The nanobody in this study covered a patch of a bacterial acylphosphatase where an α-helix lay alongside a β-strand. In the starting design, CDR1 and CDR2 rested on the helix, CDR3 paired with the strand through backbone hydrogen bonds, and framework residues met charged side chains nearby. All the structures and outcomes described here were computed, and none was measured in an experiment.

Target sequence: MSRVKLRIRGRVQGVGFRHFARLEAEKYGLVGHTKNRIDGSVEIEVQGDKTSIQSFIGAMHIGPGYAEVGSVEITEIEENPYEKTFRVIF

Starting nanobody: DVQLVESGGGSVQAGGSLRLSCAASGKISNIYFMGWFRQAPGKEREGVAAGNIDGDGKYYADSVKGRFTVSLDNAENTVYLQMNSLKPEDTALYYCAAVEMERDGGTYTYRWAYWGQGTQVTVSS

Predicted starting complex, target first:
Amino acid sequence: MSRVKLRIRGRVQGVGFRHFARLEAEKYGLVGHTKNRIDGSVEIEVQGDKTSIQSFIGAMHIGPGYAEVGSVEITEIEENPYEKTFRVIF
Amino acid sequence: DVQLVESGGGSVQAGGSLRLSCAASGKISNIYFMGWFRQAPGKEREGVAAGNIDGDGKYYADSVKGRFTVSLDNAENTVYLQMNSLKPEDTALYYCAAVEMERDGGTYTYRWAYWGQGTQVTVSS
Repeated sequence: MSRVKLRIRGRVQGVGFRHFARLEAEKYGLVGHTKNRIDGSVEIEVQGDKTSIQSFIGAMHIGPGYAEVGSVEITEIEENPYEKTFRVIF
Repeated sequence: DVQLVESGGGSVQAGGSLRLSCAASGKISNIYFMGWFRQAPGKEREGVAAGNIDGDGKYYADSVKGRFTVSLDNAENTVYLQMNSLKPEDTALYYCAAVEMERDGGTYTYRWAYWGQGTQVTVSS
């Protein structure tokens, strides 16, 4: 079990990215959240099995159909053992 | 430095197939993913498909799932895009691209850092 924080930059807001991230997280059984940042990036925290996190990260490099991902920053962060879902924060 | 060279573009009727190739050369040891983007006239560039260099992970845009297949040949440092059931809306300039990873302390940054010149795909009705 691990938790990572992603910062995704590019043409990534207003393109359904956070919904895409939630669907991918649920597909791999991951918990956490995603939100838009004021600088135009998408922030994601995702927690679960390391192999599942790697699959999730791979999908984030492509994003949904109207997105153009330029970069993905990843940092390991402290787990939250009480979190049970993946949420979109508006 | 990494050089990416695309080939295999061309014209085809709707329903047809094309296979794109992209050969990578140079300092390729830090390349983590290779993939394909496309840009149609008057539209934003969009991601199409990508795969892990060292793994089985394959990722597709929703608009091409079930029709396009990405594959990688690590021995030849080449990524392929098999495009089946082509539609006029698939008409675009297709770019090969590669993701480089940089590490700075505890932060890993993955960036689409290398891009090919593009190969044109035209699908007529």

Residues are numbered sequentially along each chain, not by an antibody numbering scheme. Each mutant was made from, and compared with, the parent sequence, meaning the best design up to that point.

The first mutant carried R111Q in CDR3, where the arginine had packed against S71 of the target strand. Predicted affinity was lower, and the mutant could not be placed on the target with confidence. Glutamine is polar but shorter than arginine and uncharged, so reach or charge may have mattered. The starting design remained the parent sequence.

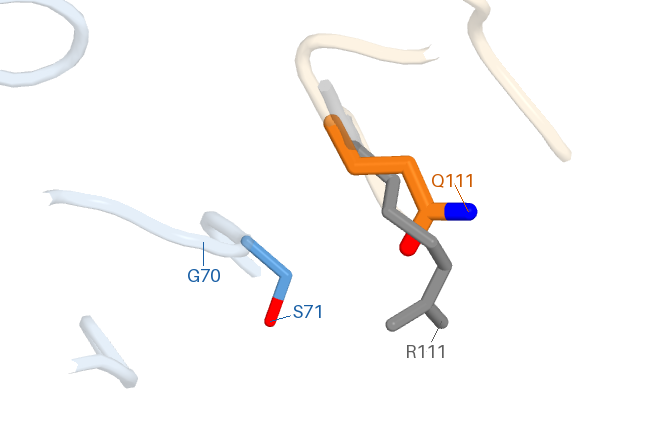
R111Q beside target G70 and S71, with the old side chain in gray, the new one in orange and target residues in blue. Only one of the repeated predictions is pictured each time, with dashes for its possible hydrogen bonds; some don't hold up in repeat predictions, and the text doesn't count them.

R111L put a hydrophobic side chain in place of the same arginine and its contact with target S71. This was predicted to diminish binding sharply. Again no reliable bound structure emerged. A branched hydrocarbon probably suited this polar stretch of strand even less than glutamine did, and arginine stayed.

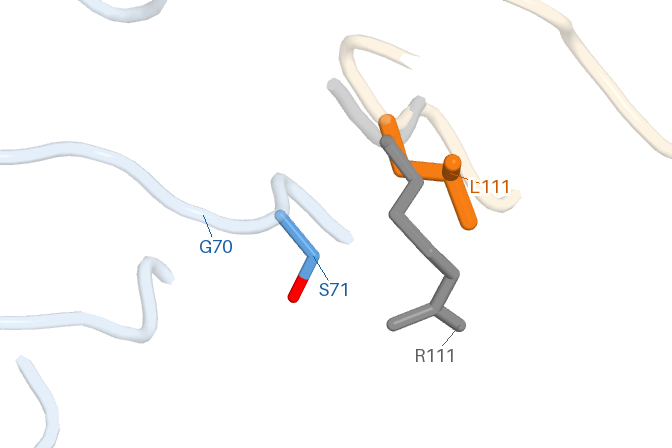
R111L with target G70 and S71.

In CDR2, Y59L replaced a tyrosine that lay on G58 and A59 of the target helix. Predicted affinity was much lower, and the substitution was dropped. The mutant had no dependable binding mode to inspect. Glycine and alanine leave a flat patch on a helix, which an aromatic ring can probably cover better than leucine can.

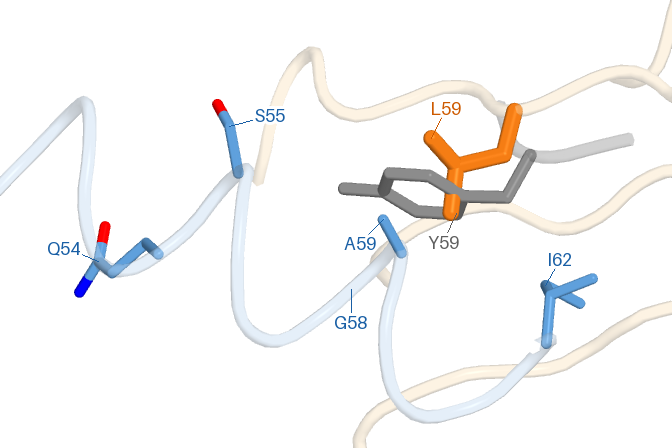
Y59L with target Q54, S55, G58, A59 and I62.

Nearby in CDR2, G57R added a long, charged side chain where glycine had made no steady contact with the target. The substitution was predicted to boost binding, and the mutant became the parent sequence. The arginine only brushed T51, Q54 and S55 on the target helix, while binder T107 lost its packing on target E73. Such light contact does not fully explain the gain, although a flexible hydrogen-bond donor is a plausible partner for these polar residues.

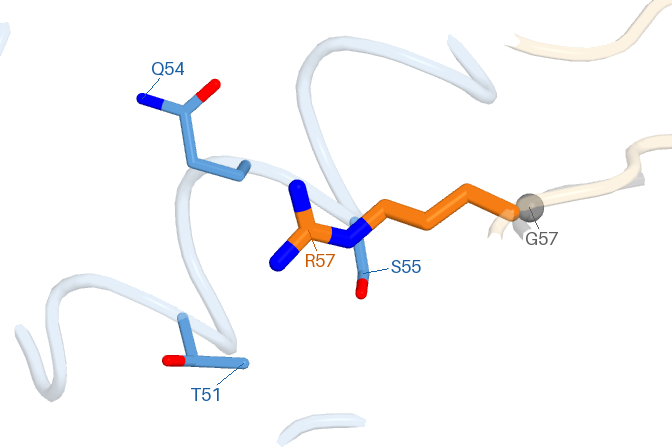
G57R with target T51, Q54 and S55.

R111N returned to the CDR3 arginine that packed on target S71. The mutant had lower predicted affinity and was set aside. Asparagine merely grazed target G70 and S71, suggesting that it was too short to stand in for arginine. All three replacements had removed both length and positive charge, so the two effects could not be separated.

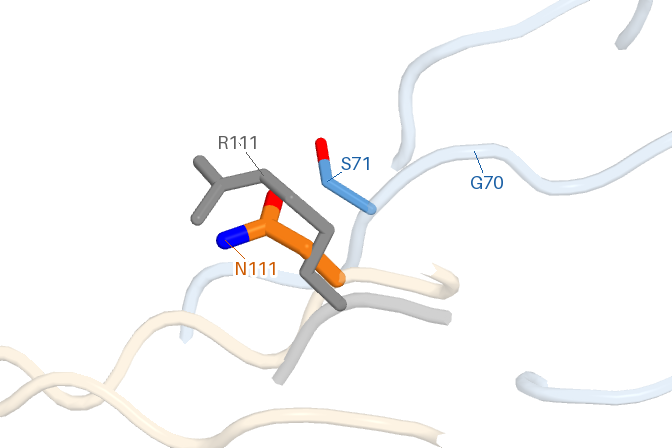
R111N with target G70 and S71.

Y110L altered a CDR3 residue that bridged helix and strand, packing on target H61 and I74 while its backbone hydrogen-bonded to that of V72. Predicted affinity was higher, and the leucine was carried forward. It preserved all of these contacts, and new packing appeared along the loop: binder T107 on target E73 once more, Y108 on I74, and W112 on G70. A more compact hydrophobic side chain may have let CDR3 settle closer to the strand.

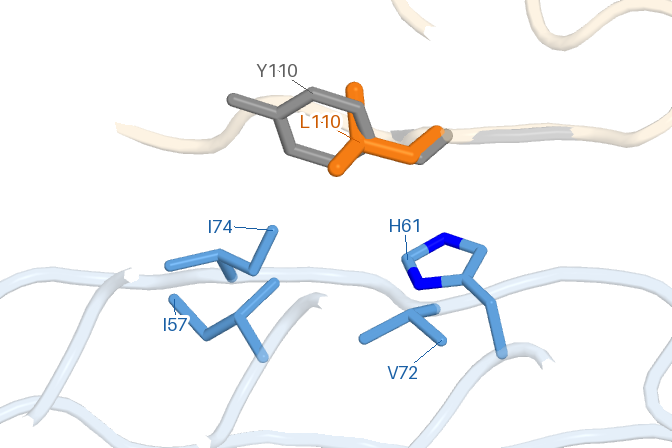
Y110L with target I57, H61, V72 and I74.

Y59R exchanged the CDR2 tyrosine, which by then lay across target S55, G58 and A59, for arginine. A large drop in affinity was predicted, so tyrosine was retained. The modelled complex was too uncertain to yield contacts. Since neither a hydrophobic nor a long, charged side chain could replace tyrosine, its broad, rigid ring was probably what this part of the helix favored.

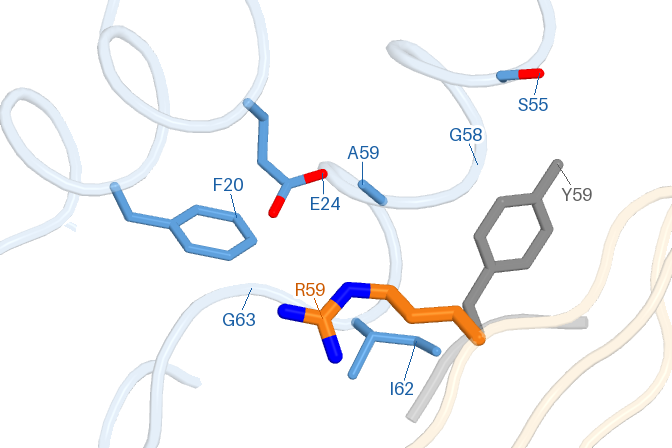
Y59R with target F20, E24, S55, G58, A59, I62 and G63.

W112G removed the side chain of a CDR3 tryptophan that packed on target H61 and G70 and shared a backbone hydrogen bond with G70. It was predicted to diminish binding greatly and was discarded. No convincing placement on the target was found. Glycine can still form backbone hydrogen bonds, so the likely costs were the lost packing of the indole ring and a more flexible loop.

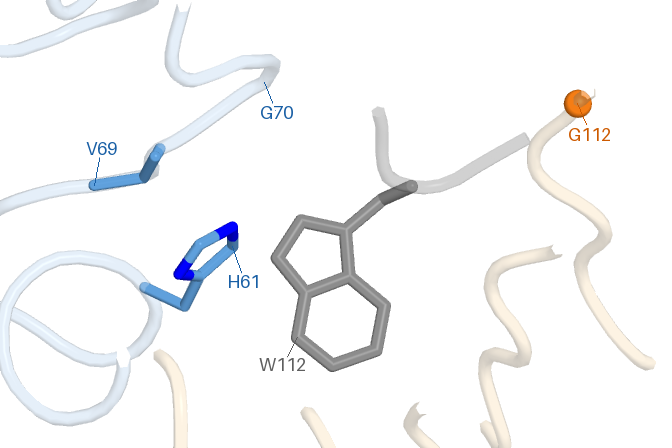
W112G, laid onto the pose of the parent sequence, with target H61, V69 and G70.

The CDR3 threonine changed in T109I had packed against E73 of the target strand. Predicted affinity was essentially unchanged, and the parent sequence stood. Isoleucine packed on the same glutamate, and binder V99 gained contact with target H61. Both threonine and isoleucine branch at the β-carbon and suit an extended backbone, which may explain why they were interchangeable here.

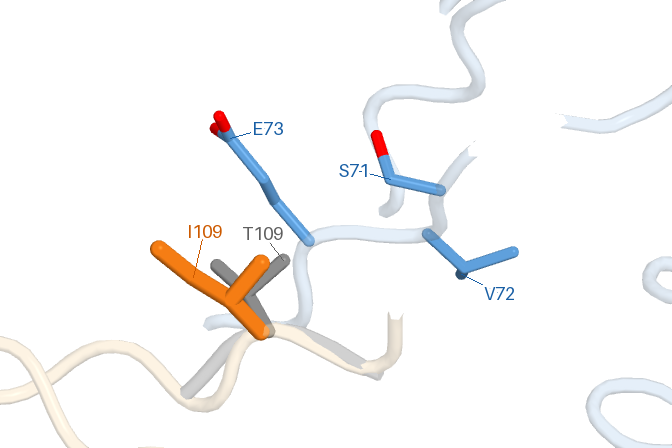
T109I with target S71, V72 and E73.

Y108E introduced a negative charge in CDR3, where tyrosine both packed on target I74 and hydrogen-bonded to it backbone to backbone. This made little difference to predicted binding and was not adopted. Glutamate kept the hydrogen bond but lost the packing, while binder V99 again picked up target H61. The tyrosine ring had apparently been contributing little, and the backbone pairing did not depend on it.

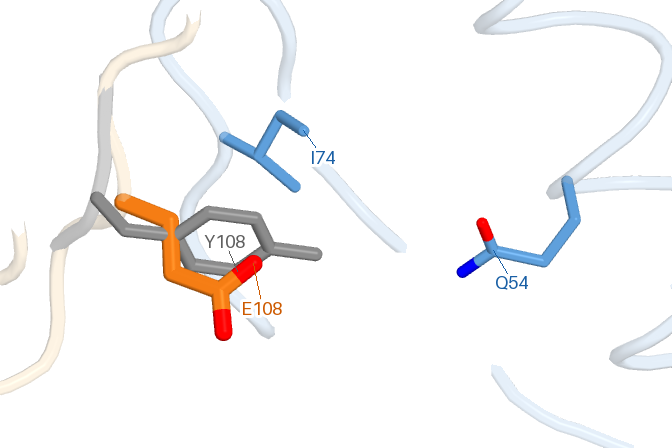
Y108E with target Q54 and I74.

L110V shortened the CDR3 leucine that packed on target H61 and I74 and paired with the backbone of V72. Predicted affinity was far lower, and leucine remained. With no trustworthy structure of the complex, the cause could only be inferred. Tyrosine and leucine both extend beyond valine, which may have been too short to fill the space between helix and strand.

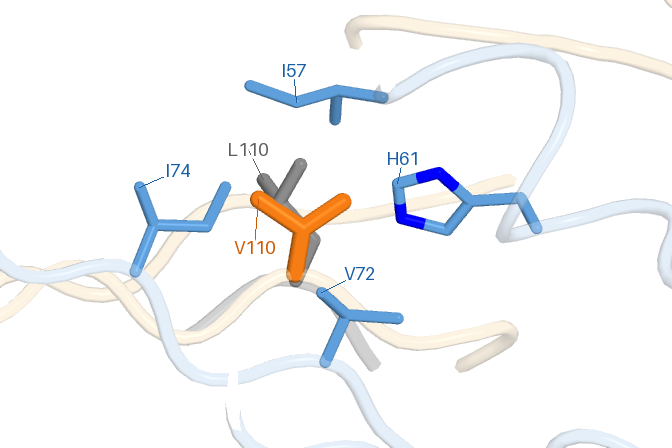
L110V with target I57, H61, V72 and I74.

Y108I placed an aliphatic residue at the CDR3 position where tyrosine had both side-chain and backbone contact with target I74. It was predicted to boost binding and entered the parent sequence. Isoleucine made the same contacts, so these alone did not account for the improvement. Its β-branched shape may have steadied the strand pairing while fitting against I74 more snugly than either tyrosine or glutamate.

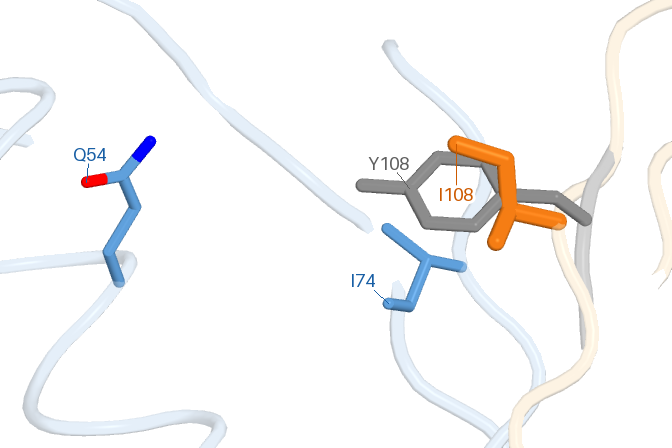
Y108I with target Q54 and I74.

G106D added an acidic side chain to a CDR3 glycine that had only skimmed target I74 and T75. Predicted affinity stayed about level, and the substitution was not kept. Aspartate made equally faint contact with the same residues. This position probably lay too far toward the rim of the interface for the added side chain to matter.

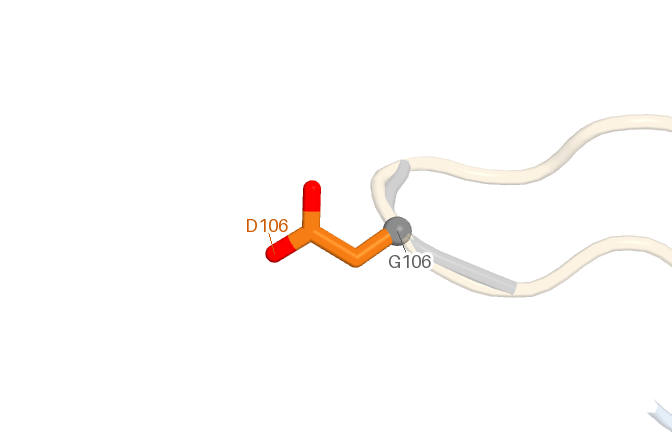
G106D, with no target residue close enough to be drawn.

R57F replaced the CDR2 arginine, which in the current parent sequence hydrogen-bonded to target Q54 and S55. The change was predicted to diminish binding and was rejected. Phenylalanine packed on target S55 and G58 but could not supply those hydrogen bonds. Binder Y59 gained packing on target F20 and I62, yet the framework suffered: E44 lost its packing on target R11 and came close to the like-charged E68, while R45 lost its hydrogen bond to R11 and its packing on E68. The ring may have shifted the whole nanobody on the target.

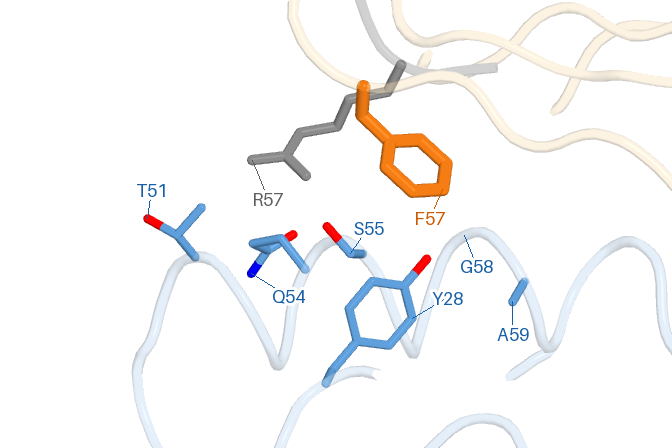
R57F with target Y28, T51, Q54, S55, G58 and A59.

R57Y tested a ring bearing a hydroxyl group in place of the same arginine and its hydrogen bonds to target Q54 and S55. Here predicted affinity was much lower, and arginine was kept. Tyrosine packed on target S55 and G58 and hydrogen-bonded to the backbone of S55 and A59, while binder Y59 gained packing on target I62. However, binder F33 lost contact with target H61, E44 lost its packing on R11 and approached E68, and R45 lost its hydrogen bond to R11. As with phenylalanine, local gains seemed to come at the expense of the wider interface.

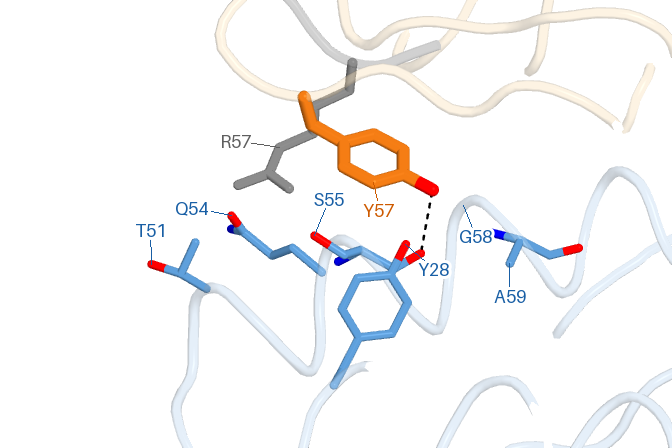
R57Y with target Y28, T51, Q54, S55, G58 and A59.

In CDR1, F33M replaced a phenylalanine that packed on G58 and H61 of the target helix. Predicted affinity was higher, making this mutant the parent sequence. Methionine held the same contacts, while binder R57 gained packing on target Q54 and S55, and binder Y59 formed a hydrogen bond to the backbone of S55. Binder T107 lost its hydrogen bond to target T75. The slimmer, more flexible side chain may have allowed CDR2 to sit closer to the helix.

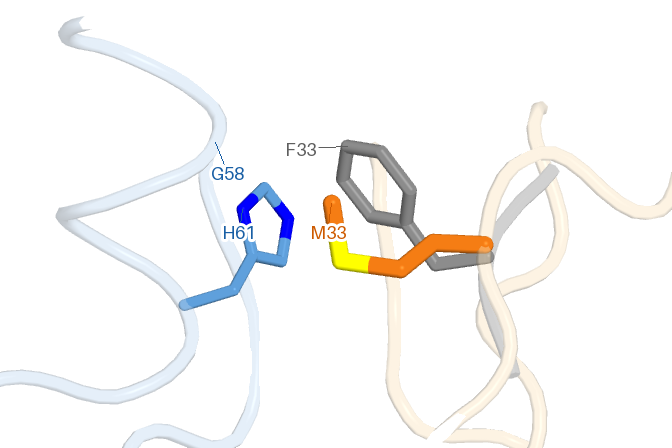
F33M with target G58 and H61.

The best design overall combined F33M/G57R/Y108I/Y110L. Its predicted affinity was much higher than that of the starting nanobody, and its interface was modelled with confidence.

Final nanobody: DVQLVESGGGSVQAGGSLRLSCAASGKISNIYMMGWFRQAPGKEREGVAAGNIDGDRKYYADSVKGRFTVSLDNAENTVYLQMNSLKPEDTALYYCAAVEMERDGGTITLRWAYWGQGTQVTVSS

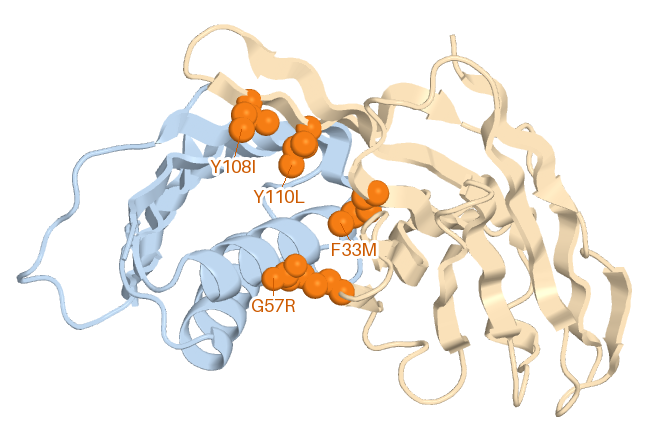
The whole final complex, with the target in pale blue, the binder in pale orange and the side chains that differ from the start as orange spheres.

Along the target helix, the predictions favored a flexible hydrogen-bond donor, arginine, at binder position 57 facing Q54 and S55, a tyrosine at 59 over the flat G58 and A59 patch, and a pliable methionine at 33 against G58 and H61. Along the strand, they favored CDR3 backbone pairing with target G70, V72 and I74, supported by isoleucine at 108, leucine at 110, arginine at 111 and tryptophan at 112. Binder positions 106 and 109 tolerated the substitutions tried. The framework salt bridges from E44 to target R11 and from R45 to target E68 were present in both the starting and final designs, though neither was tested directly.

The changes to avoid, according to the predictions, were an aromatic ring at 57, loss of the ring at 59 or 112, a side chain as short as valine at 110, and a shorter, uncharged residue at 111. In general, they favored side chains that fitted their own patch of the target while leaving the contacts on the helix, the strand and the charged residues nearby intact.